# A nanobody against a helical face of a Corallococcus DUF2379 protein

A surface that mixes charged and nonpolar groups sets a binder two tasks: to cover the hydrophobic patches, and to find partners for any polar groups it pulls away from water. The helical site on a DUF2379 domain-containing protein from Corallococcus posed this problem, with leucines and aromatic rings lying among acidic and basic side chains.

Target sequence, possibly one domain of the protein: MVEDLEGDWHQLRTLDTRVQQGGTMALDEPLRALLRRAGPSLAMTDSEVEAGLRTPEAAMALLHEMRQRVTEGSRRLGDALHRMYRLRDQGDLDGARQQLRDVLAVEVVPYYRELAEGQLADLD

Starting nanobody (VHH) sequence: EVQLVESGGGLVQAGGSLRLSCAASGRTFSLRSTGWFRQAPGKERTFVARIRLSSGDTYYADSVKGRFTISRDNAKNTVYLQMNSLKPEDTAIYYCAAGLFPFDDNNFVYWGQGTQVTVSS

A model of the two together, with the target as the first chain:
């Protein structure tokens, strides 16, 4: 499960990085399959993904948005975990829990939500 | 919680070698990446090397590339830093760090206490 997700998200990052550095991207069947397969893991609807697959330009924008959700989610949760551990070490368990609740209030990506929920449960 | 313990530091002559170990304990199944950082006296902590635990993919700072090798033994929950061709400028406290994000393997949450490496002329 994590290994399958890691592979798709790694491909998204690699492709987006190549495009951002000026490389080319063909909207071929492997790319279409990747974007369709990765969409649910990044909380995108089938209609959002299919709209991105209409043109190469839309697919590049969809790819970049997917890449940003991967990056923003890890940064958001990483920052929250840093604050949470600092607060816990200070004895402020309510403050520590709040850091994770704040993530859950805005995060839609299932993987990051599951990590945040697990960390919150560990504080009990 | 994850605890990280570094070992293998010490005093070595320039040109010599050392192998650092980082042993992880606790909820180690959640770890996705491990890295090494170093801090010389009066300076900021800087990146040395990292490894993605699932794939074994590695990344190195330019200053150590070709001389240092990071590797893993997932069965022992241990990551190693083999340091060859050591120079006086490699003198620092070396810290092990670990993260939870396979998709952001440069985002470290847990840190060890460090092990001293001193390279003499």
């Amino acid at each position: 499960m994590v290994e399958d997700l890691e592979g798709d998200w790694h491909q998204l990052r690699t492709l987006d990085t190549r495009v951002q550095q000026g490389g080319t991207m063909a909207l071929d069947e492997p790319l279409r399959a990747l974007l369709r397969r990765a969409g649910p893991s990044l909380a995108m609807t089938d209609s959002e993904v299919e709209a991105g697959l209409r043109t190469p330009e839309a697919a590049m924008a969809l790819l970049h948005e997917m890449r940003q959700r991967v990056t923003e989610g890890s940064r958001r949760l990483g920052d929250a975990l840093h604050r949470m551990y600092r607060l816990r070490d200070q004895g402020d368990l309510d403050g520590a829990r709040q850091q994770l609740r704040d993530v859950l209030a805005v995060e839609v990506v299932p993987y990051y939500r599951e990590l945040a929920e697990g960390q919150l449960a560990d504080l009990d | 919680e994850v605890q990280l313990v570094e070992s293998g530091g010490g005093l070595v002559q320039a040109g010599g070698s050392l192998r650092l170990s980082c042993a992880a304990s606790g909820r180690t199944f959640s770890l996705r990446s491990t890295g090494w950082f170093r801090q010389a006296p009066g300076k900021e902590r800087t990146f040395v090397a990292r490894i993605r635990l699932s794939s074994g993919d590695t990344y190195y700072a330019d200053s150590v590339k070709g001389r240092f090798t990071i590797s893993r033994d997932n069965a022992k929950n241990t990551v190693y830093l083999q340091m060859n061709s050591l120079k006086p400028e490699d003198t620092a406290i070396y810290y092990c760090a670990a993260g939870l994000f396979p998709f952001d393997d440069n985002n470290f949450v847990y840190w060890g206490q460090g092990t001293q490496v001193t390279v003499s002329s």

Every effect on binding described here came from a computed interface score, and the structures too were modelled rather than measured. Residues are numbered sequentially along each chain, not by an antibody scheme.

In the starting model, the binder's CDR3 loop laid F101, P102, F103, V109 and Y110 against the helices, while its D104 and N107 hydrogen-bonded to target S74. Binder E1, R27 and R52 formed salt bridges with target R88, D122 and E6, respectively. A script chose the swaps, and each variant was made from and compared with the best design so far, called the template.

## R27L

The CDR1 swap R27L was predicted to bind worse than the template. Arginine had paired with target D122, and the leucine variant could not be placed reliably on the target. Leucine offers a carboxylate neither charge nor hydrogen bonds, so the missing salt bridge was the likely cost.

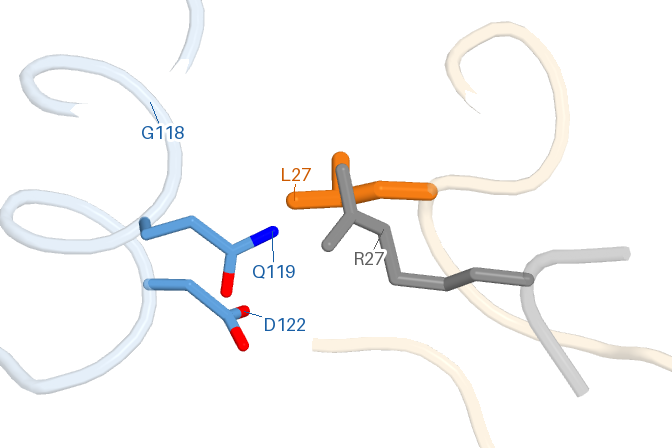
R27L beside target G118, Q119 and D122, with the old side chain in gray, the new one in orange and the target's residues in blue. Here and below, any dashes link polar atoms that lie close in one sampled model; the text goes by what most predictions agree on, which may be fewer bonds.

## R27T, F103K and Y110L

Combining R27T in CDR1 with F103K and Y110L in CDR3 gave a variant that scored far below the template. The swaps removed the partner of target D122, a ring lying against target W9, V70 and Y111, and a ring resting on target Y85. No dependable binding geometry emerged, and the loss could not be assigned to any one swap.

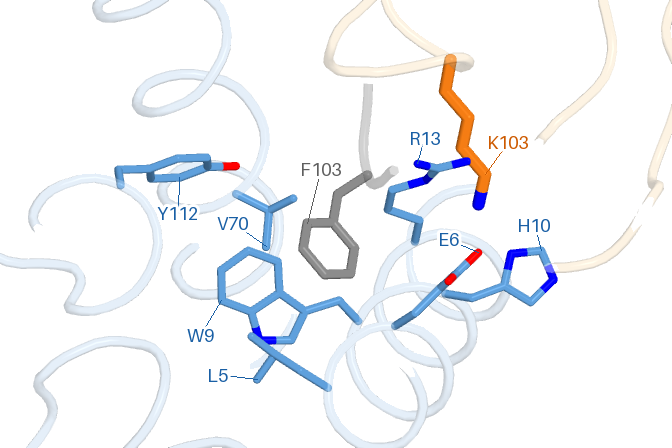
F103K, with the variant laid onto the template's pose, near target E6, W9, R13 and V70.

## V109R

V109R, in CDR3, was predicted to destabilize the complex severely. Valine had made a compact hydrophobic contact with target L81. The new arrangement was uncertain, but a long, charged side chain probably suited this nonpolar spot poorly, particularly with target R88 nearby.

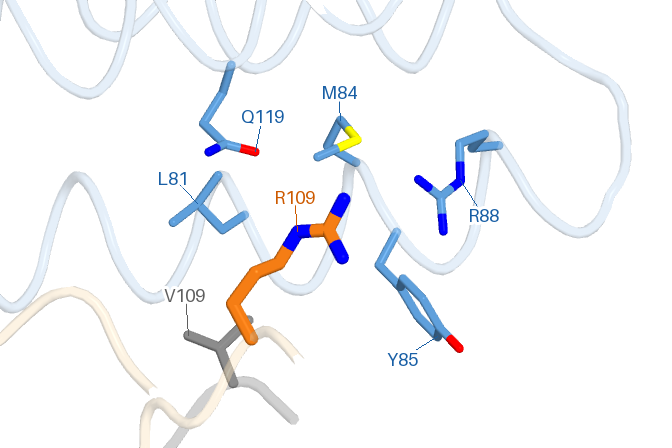
V109R with target L81, M84, Y85 and R88.

## Y110Q

The CDR3 variant Y110Q scored about level with the template, which was retained. Glutamine kept tyrosine's contact with target Y85 and added a hydrogen bond to it. Elsewhere, binder R32 gained a salt bridge to target E6 and binder V109 met target H82, while binder F103 left target W9. These shifts may have offset one another, and a ring did not appear essential at this position.

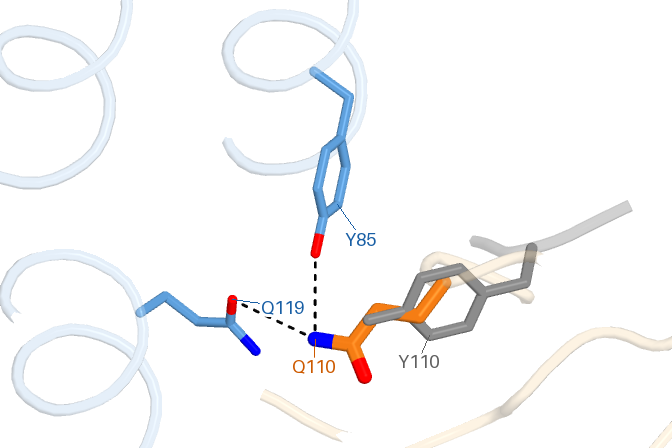
Y110Q beside target Y85 and Q119.

## S54R

With S54R in CDR2, the nanobody was predicted to bind better, and this variant became the template. Serine had hydrogen-bonded to target E6. Arginine instead lay along E6 and reached target E3 to form a salt bridge, suggesting that its length and positive charge suited this acidic stretch.

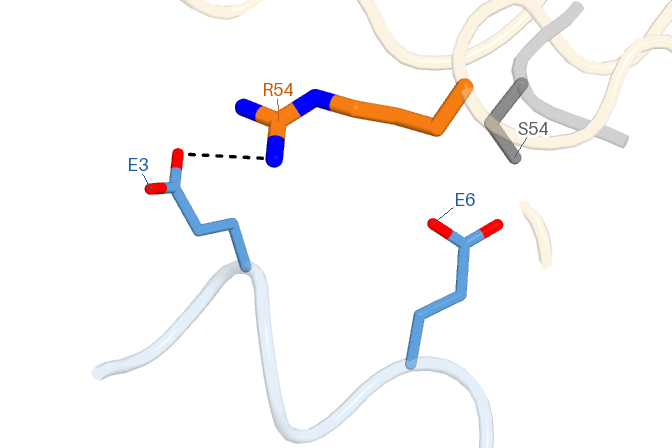
S54R with target E3 and E6.

## F103S

The CDR3 swap F103S scored far above the template and was carried forward with S54R. In the S54R model, phenylalanine had pressed against target E6, W9, R13 and V70, with its backbone hydrogen-bonded to R13. Serine preserved that bond and the W9 contact. Binder R52 also gained packing and a hydrogen bond with target H10, although binder R54 no longer lay along E6.

A bulky ring may have fitted awkwardly among these partly charged neighbors, where a small polar residue let the loops settle. Touching more of the target had not made phenylalanine the better choice.

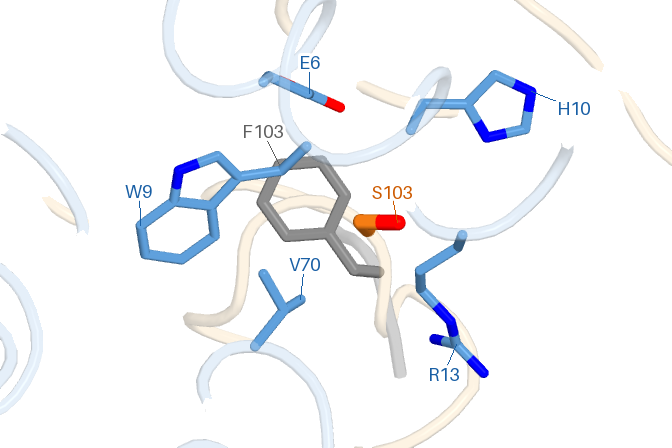
F103S among target E6, W9, H10, R13 and V70.

## R27L with S54R and F103S in place

Made on the updated template, R27L was predicted to bind far worse. The CDR1 arginine had both rested against target D122 and paired with its charge, and without it the model found no well-defined placement. The gains elsewhere had apparently not made this salt bridge dispensable.

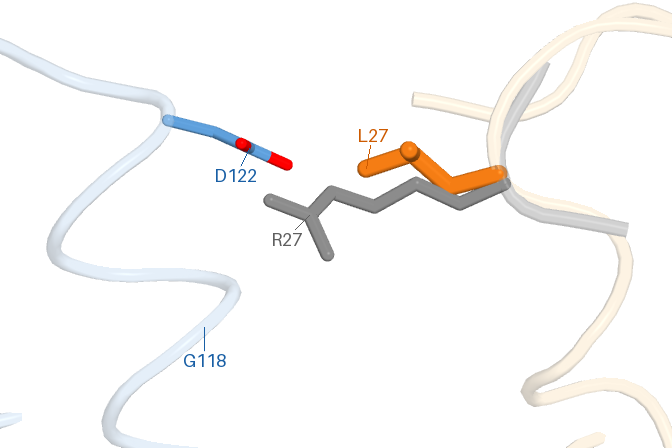
R27L, with the variant superimposed on the template's pose, near target G118 and D122.

## F101I

F101I, in CDR3, scored far below the template. Phenylalanine had occupied a pocket formed by target S74, L77, G78, Y112 and L115, and the isoleucine variant had no trustworthy pose. A glycine in a helix leaves a hollow that a flat ring can cover, and the shorter, β-branched isoleucine probably could not fill it in the same way.

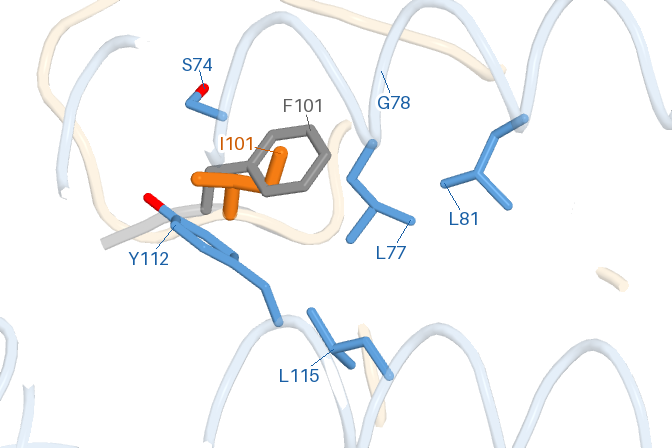
F101I with target S74, L77, G78, Y112 and L115.

## F101L

Leucine at the same position, F101L, was predicted to destabilize the complex greatly. The ring's contacts around target G78 again gave way to an uncertain geometry. Because leucine is hydrophobic but not β-branched, the result pointed to the ring's size and flatness as the missing properties.

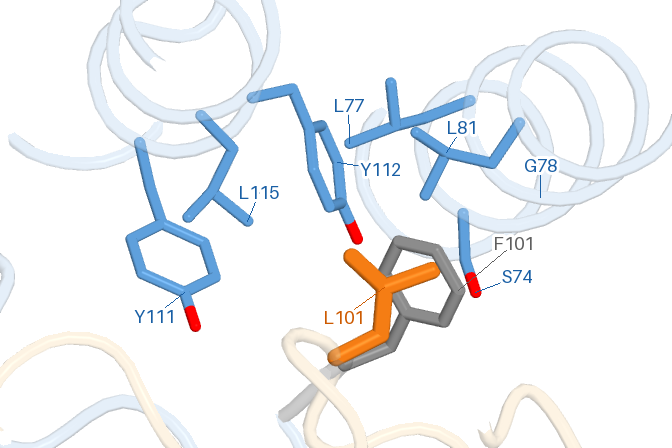
F101L with target L77, G78, Y111, Y112 and L115.

## L100F, F101T and F108N

The CDR3 swaps L100F, F101T and F108N together were predicted to bind far worse. The new F100 kept leucine's backbone hydrogen bond to target Y111, took over the pocket that F101 had filled and reached target L81. T101 touched and hydrogen-bonded to target S74, while N108 lacked even the glancing contact that F108 had made with target H82.

The backbone of binder V109 gained a hydrogen bond to H82. However, binder R52 and D104 lost their packing against target H10 and S74, respectively, and binder Y110 lost a hydrogen bond it had by then formed with target Y85. Refilling the pocket from a neighboring position was not enough in this combination, though no single swap could be blamed.

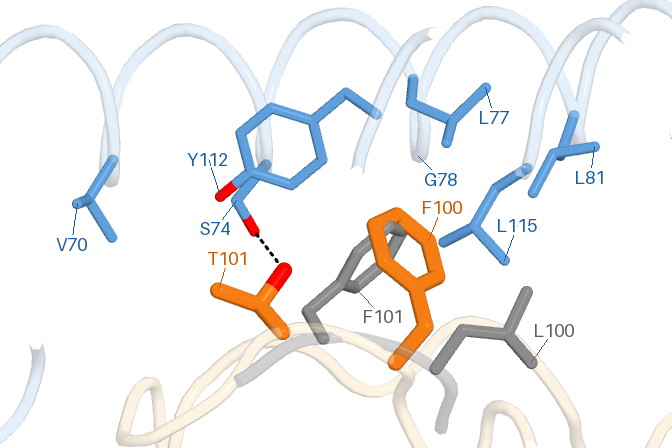
L100F and F101T near target S74, L77, G78, L81, Y112 and L115.

## F101N, P102V and D104E

A variant carrying F101N, P102V and D104E in CDR3 scored far below the template. Previously, F101 had filled its pocket, P102 had nestled against target E6, W9 and Y111, and D104 had hydrogen-bonded to target S74. The new contacts could not be established. Loss of the ring, loss of proline's rigidity and the longer acidic side chain could each have contributed.

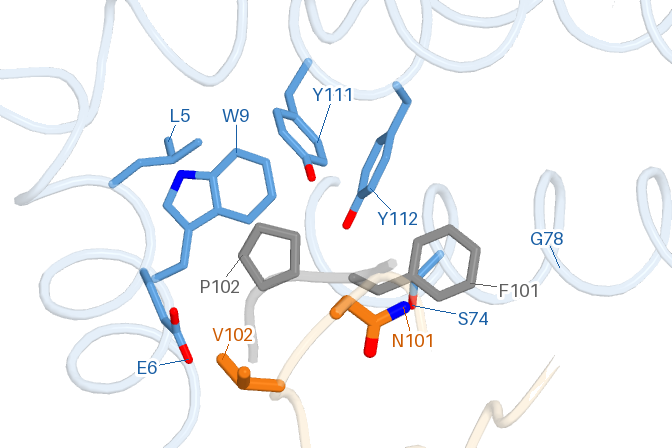
F101N and P102V, with the variant laid onto the template's pose, near target E6, W9, S74, G78 and Y111.

## S30V

The CDR1 swap S30V was predicted to destabilize the complex. Serine had only grazed target Y111 and L115, whereas valine sat against L115. Such a hydrophobic contact would ordinarily seem helpful, so the contacts did not explain the result.

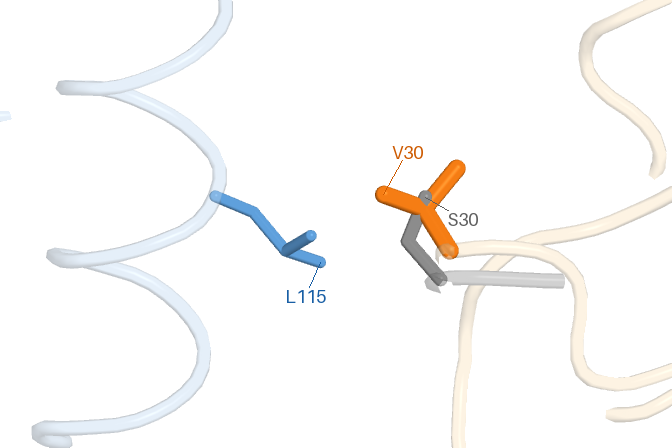
S30V beside target L115.

## R32Y

Predicted binding was far worse with R32Y in CDR1. In the template, arginine formed a salt bridge with target E6 while lying against target Y111 and hydrogen-bonding to it. The variant's placement was unresolved. Tyrosine can pack and donate a hydrogen bond, but it probably could not replace arginine's charge and flexible reach.

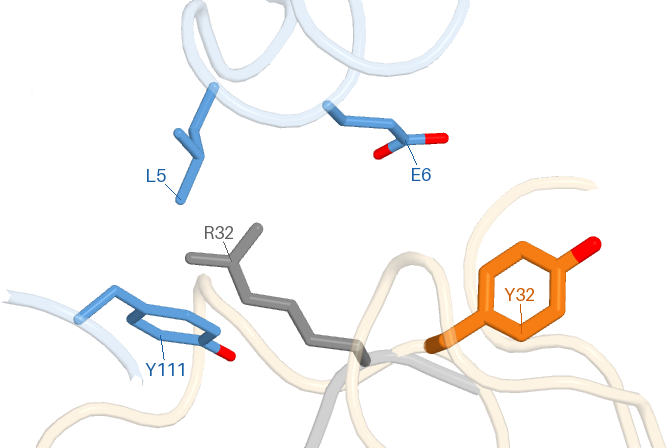
R32Y with target L5, E6 and Y111.

## F29S, S33L and T34M

Together, the CDR1 swaps F29S, S33L and T34M scored above the template, and all were carried forward. None of these positions touched the target consistently, before or after. Binder S103 gained a further hydrogen bond to target R13, while binder R52 lost its contacts with target H10. The benefit may have been indirect, through the shape or support of the loops, and could not be credited to an individual swap.

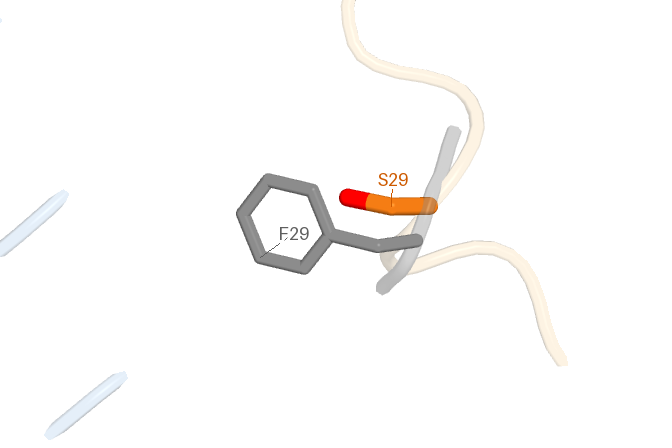
F29S, with no target residue close enough to be drawn.

## F101R

The CDR3 variant F101R scored far below the template. It gave up the ring's contacts with target S74, L77, G78, Y112 and L115, and yielded no reliable pose. Like the other replacements here, arginine lacked phenylalanine's shape, and burying its charge would probably have added a penalty.

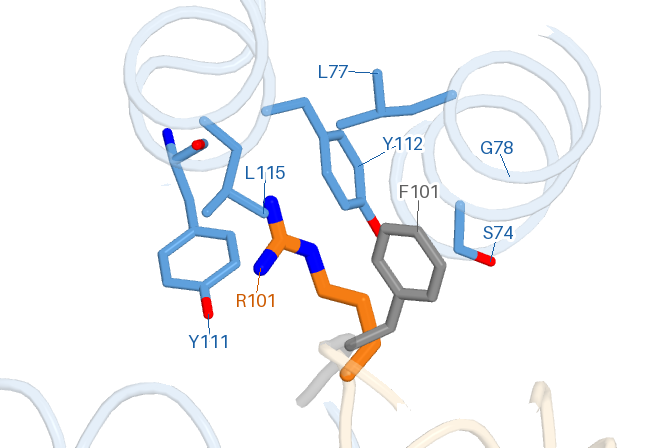
F101R, with the variant overlaid on the template's pose, near target S74, L77, G78, Y112 and L115.

## The final design

The best design carried F29S, S33L, T34M, S54R and F103S. It was predicted to bind far better than the starting nanobody, and its interface was modelled with confidence.

Final sequence: EVQLVESGGGLVQAGGSLRLSCAASGRTSSLRLMGWFRQAPGKERTFVARIRLRSGDTYYADSVKGRFTISRDNAKNTVYLQMNSLKPEDTAIYYCAAGLFPSDDNNFVYWGQGTQVTVSS

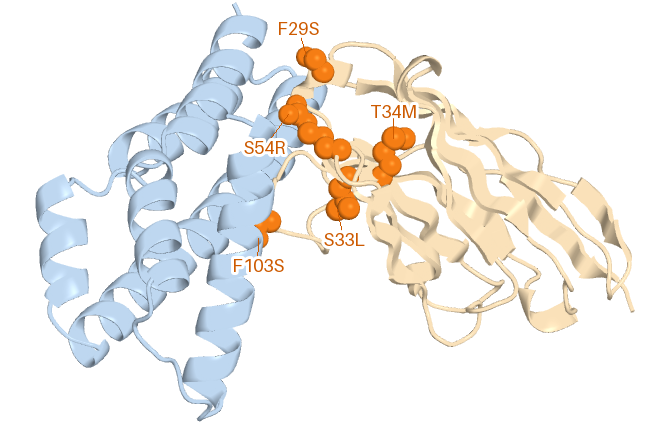
The whole final complex, with the target in pale blue, the binder in pale orange and the side chains that differ from the start as orange spheres.

## What the predictions favored

At the center of the interface, the predictions favored phenylalanine at binder position 101, seated over target G78 among S74, L77, Y112 and L115. Compact nonpolar residues accompanied it, with P102 near target W9 and V109 on target L81. Position 103 did best with a small polar serine that could hydrogen-bond to target R13, while position 110 accepted tyrosine or glutamine against target Y85. Binder D104 and N107 kept their hydrogen bonds to target S74, though neither was tested alone.

Around this center, the predictions favored complementary charges, especially binder R27 facing target D122 and binder R32 facing target E6. The salt bridges from binder E1 to target R88 and from binder R52 to target E6 persisted but went untested. Arginine at binder position 54 helped when introduced, although its bridge to target E3 was not among the final contacts.

The swaps to avoid were those that removed the ring at 101, even for another hydrophobic residue, took the positive charge from 27 or 32, or put arginine at 109 or valine at 30. In these models, matching local shape and charge appeared to matter more than adding contact.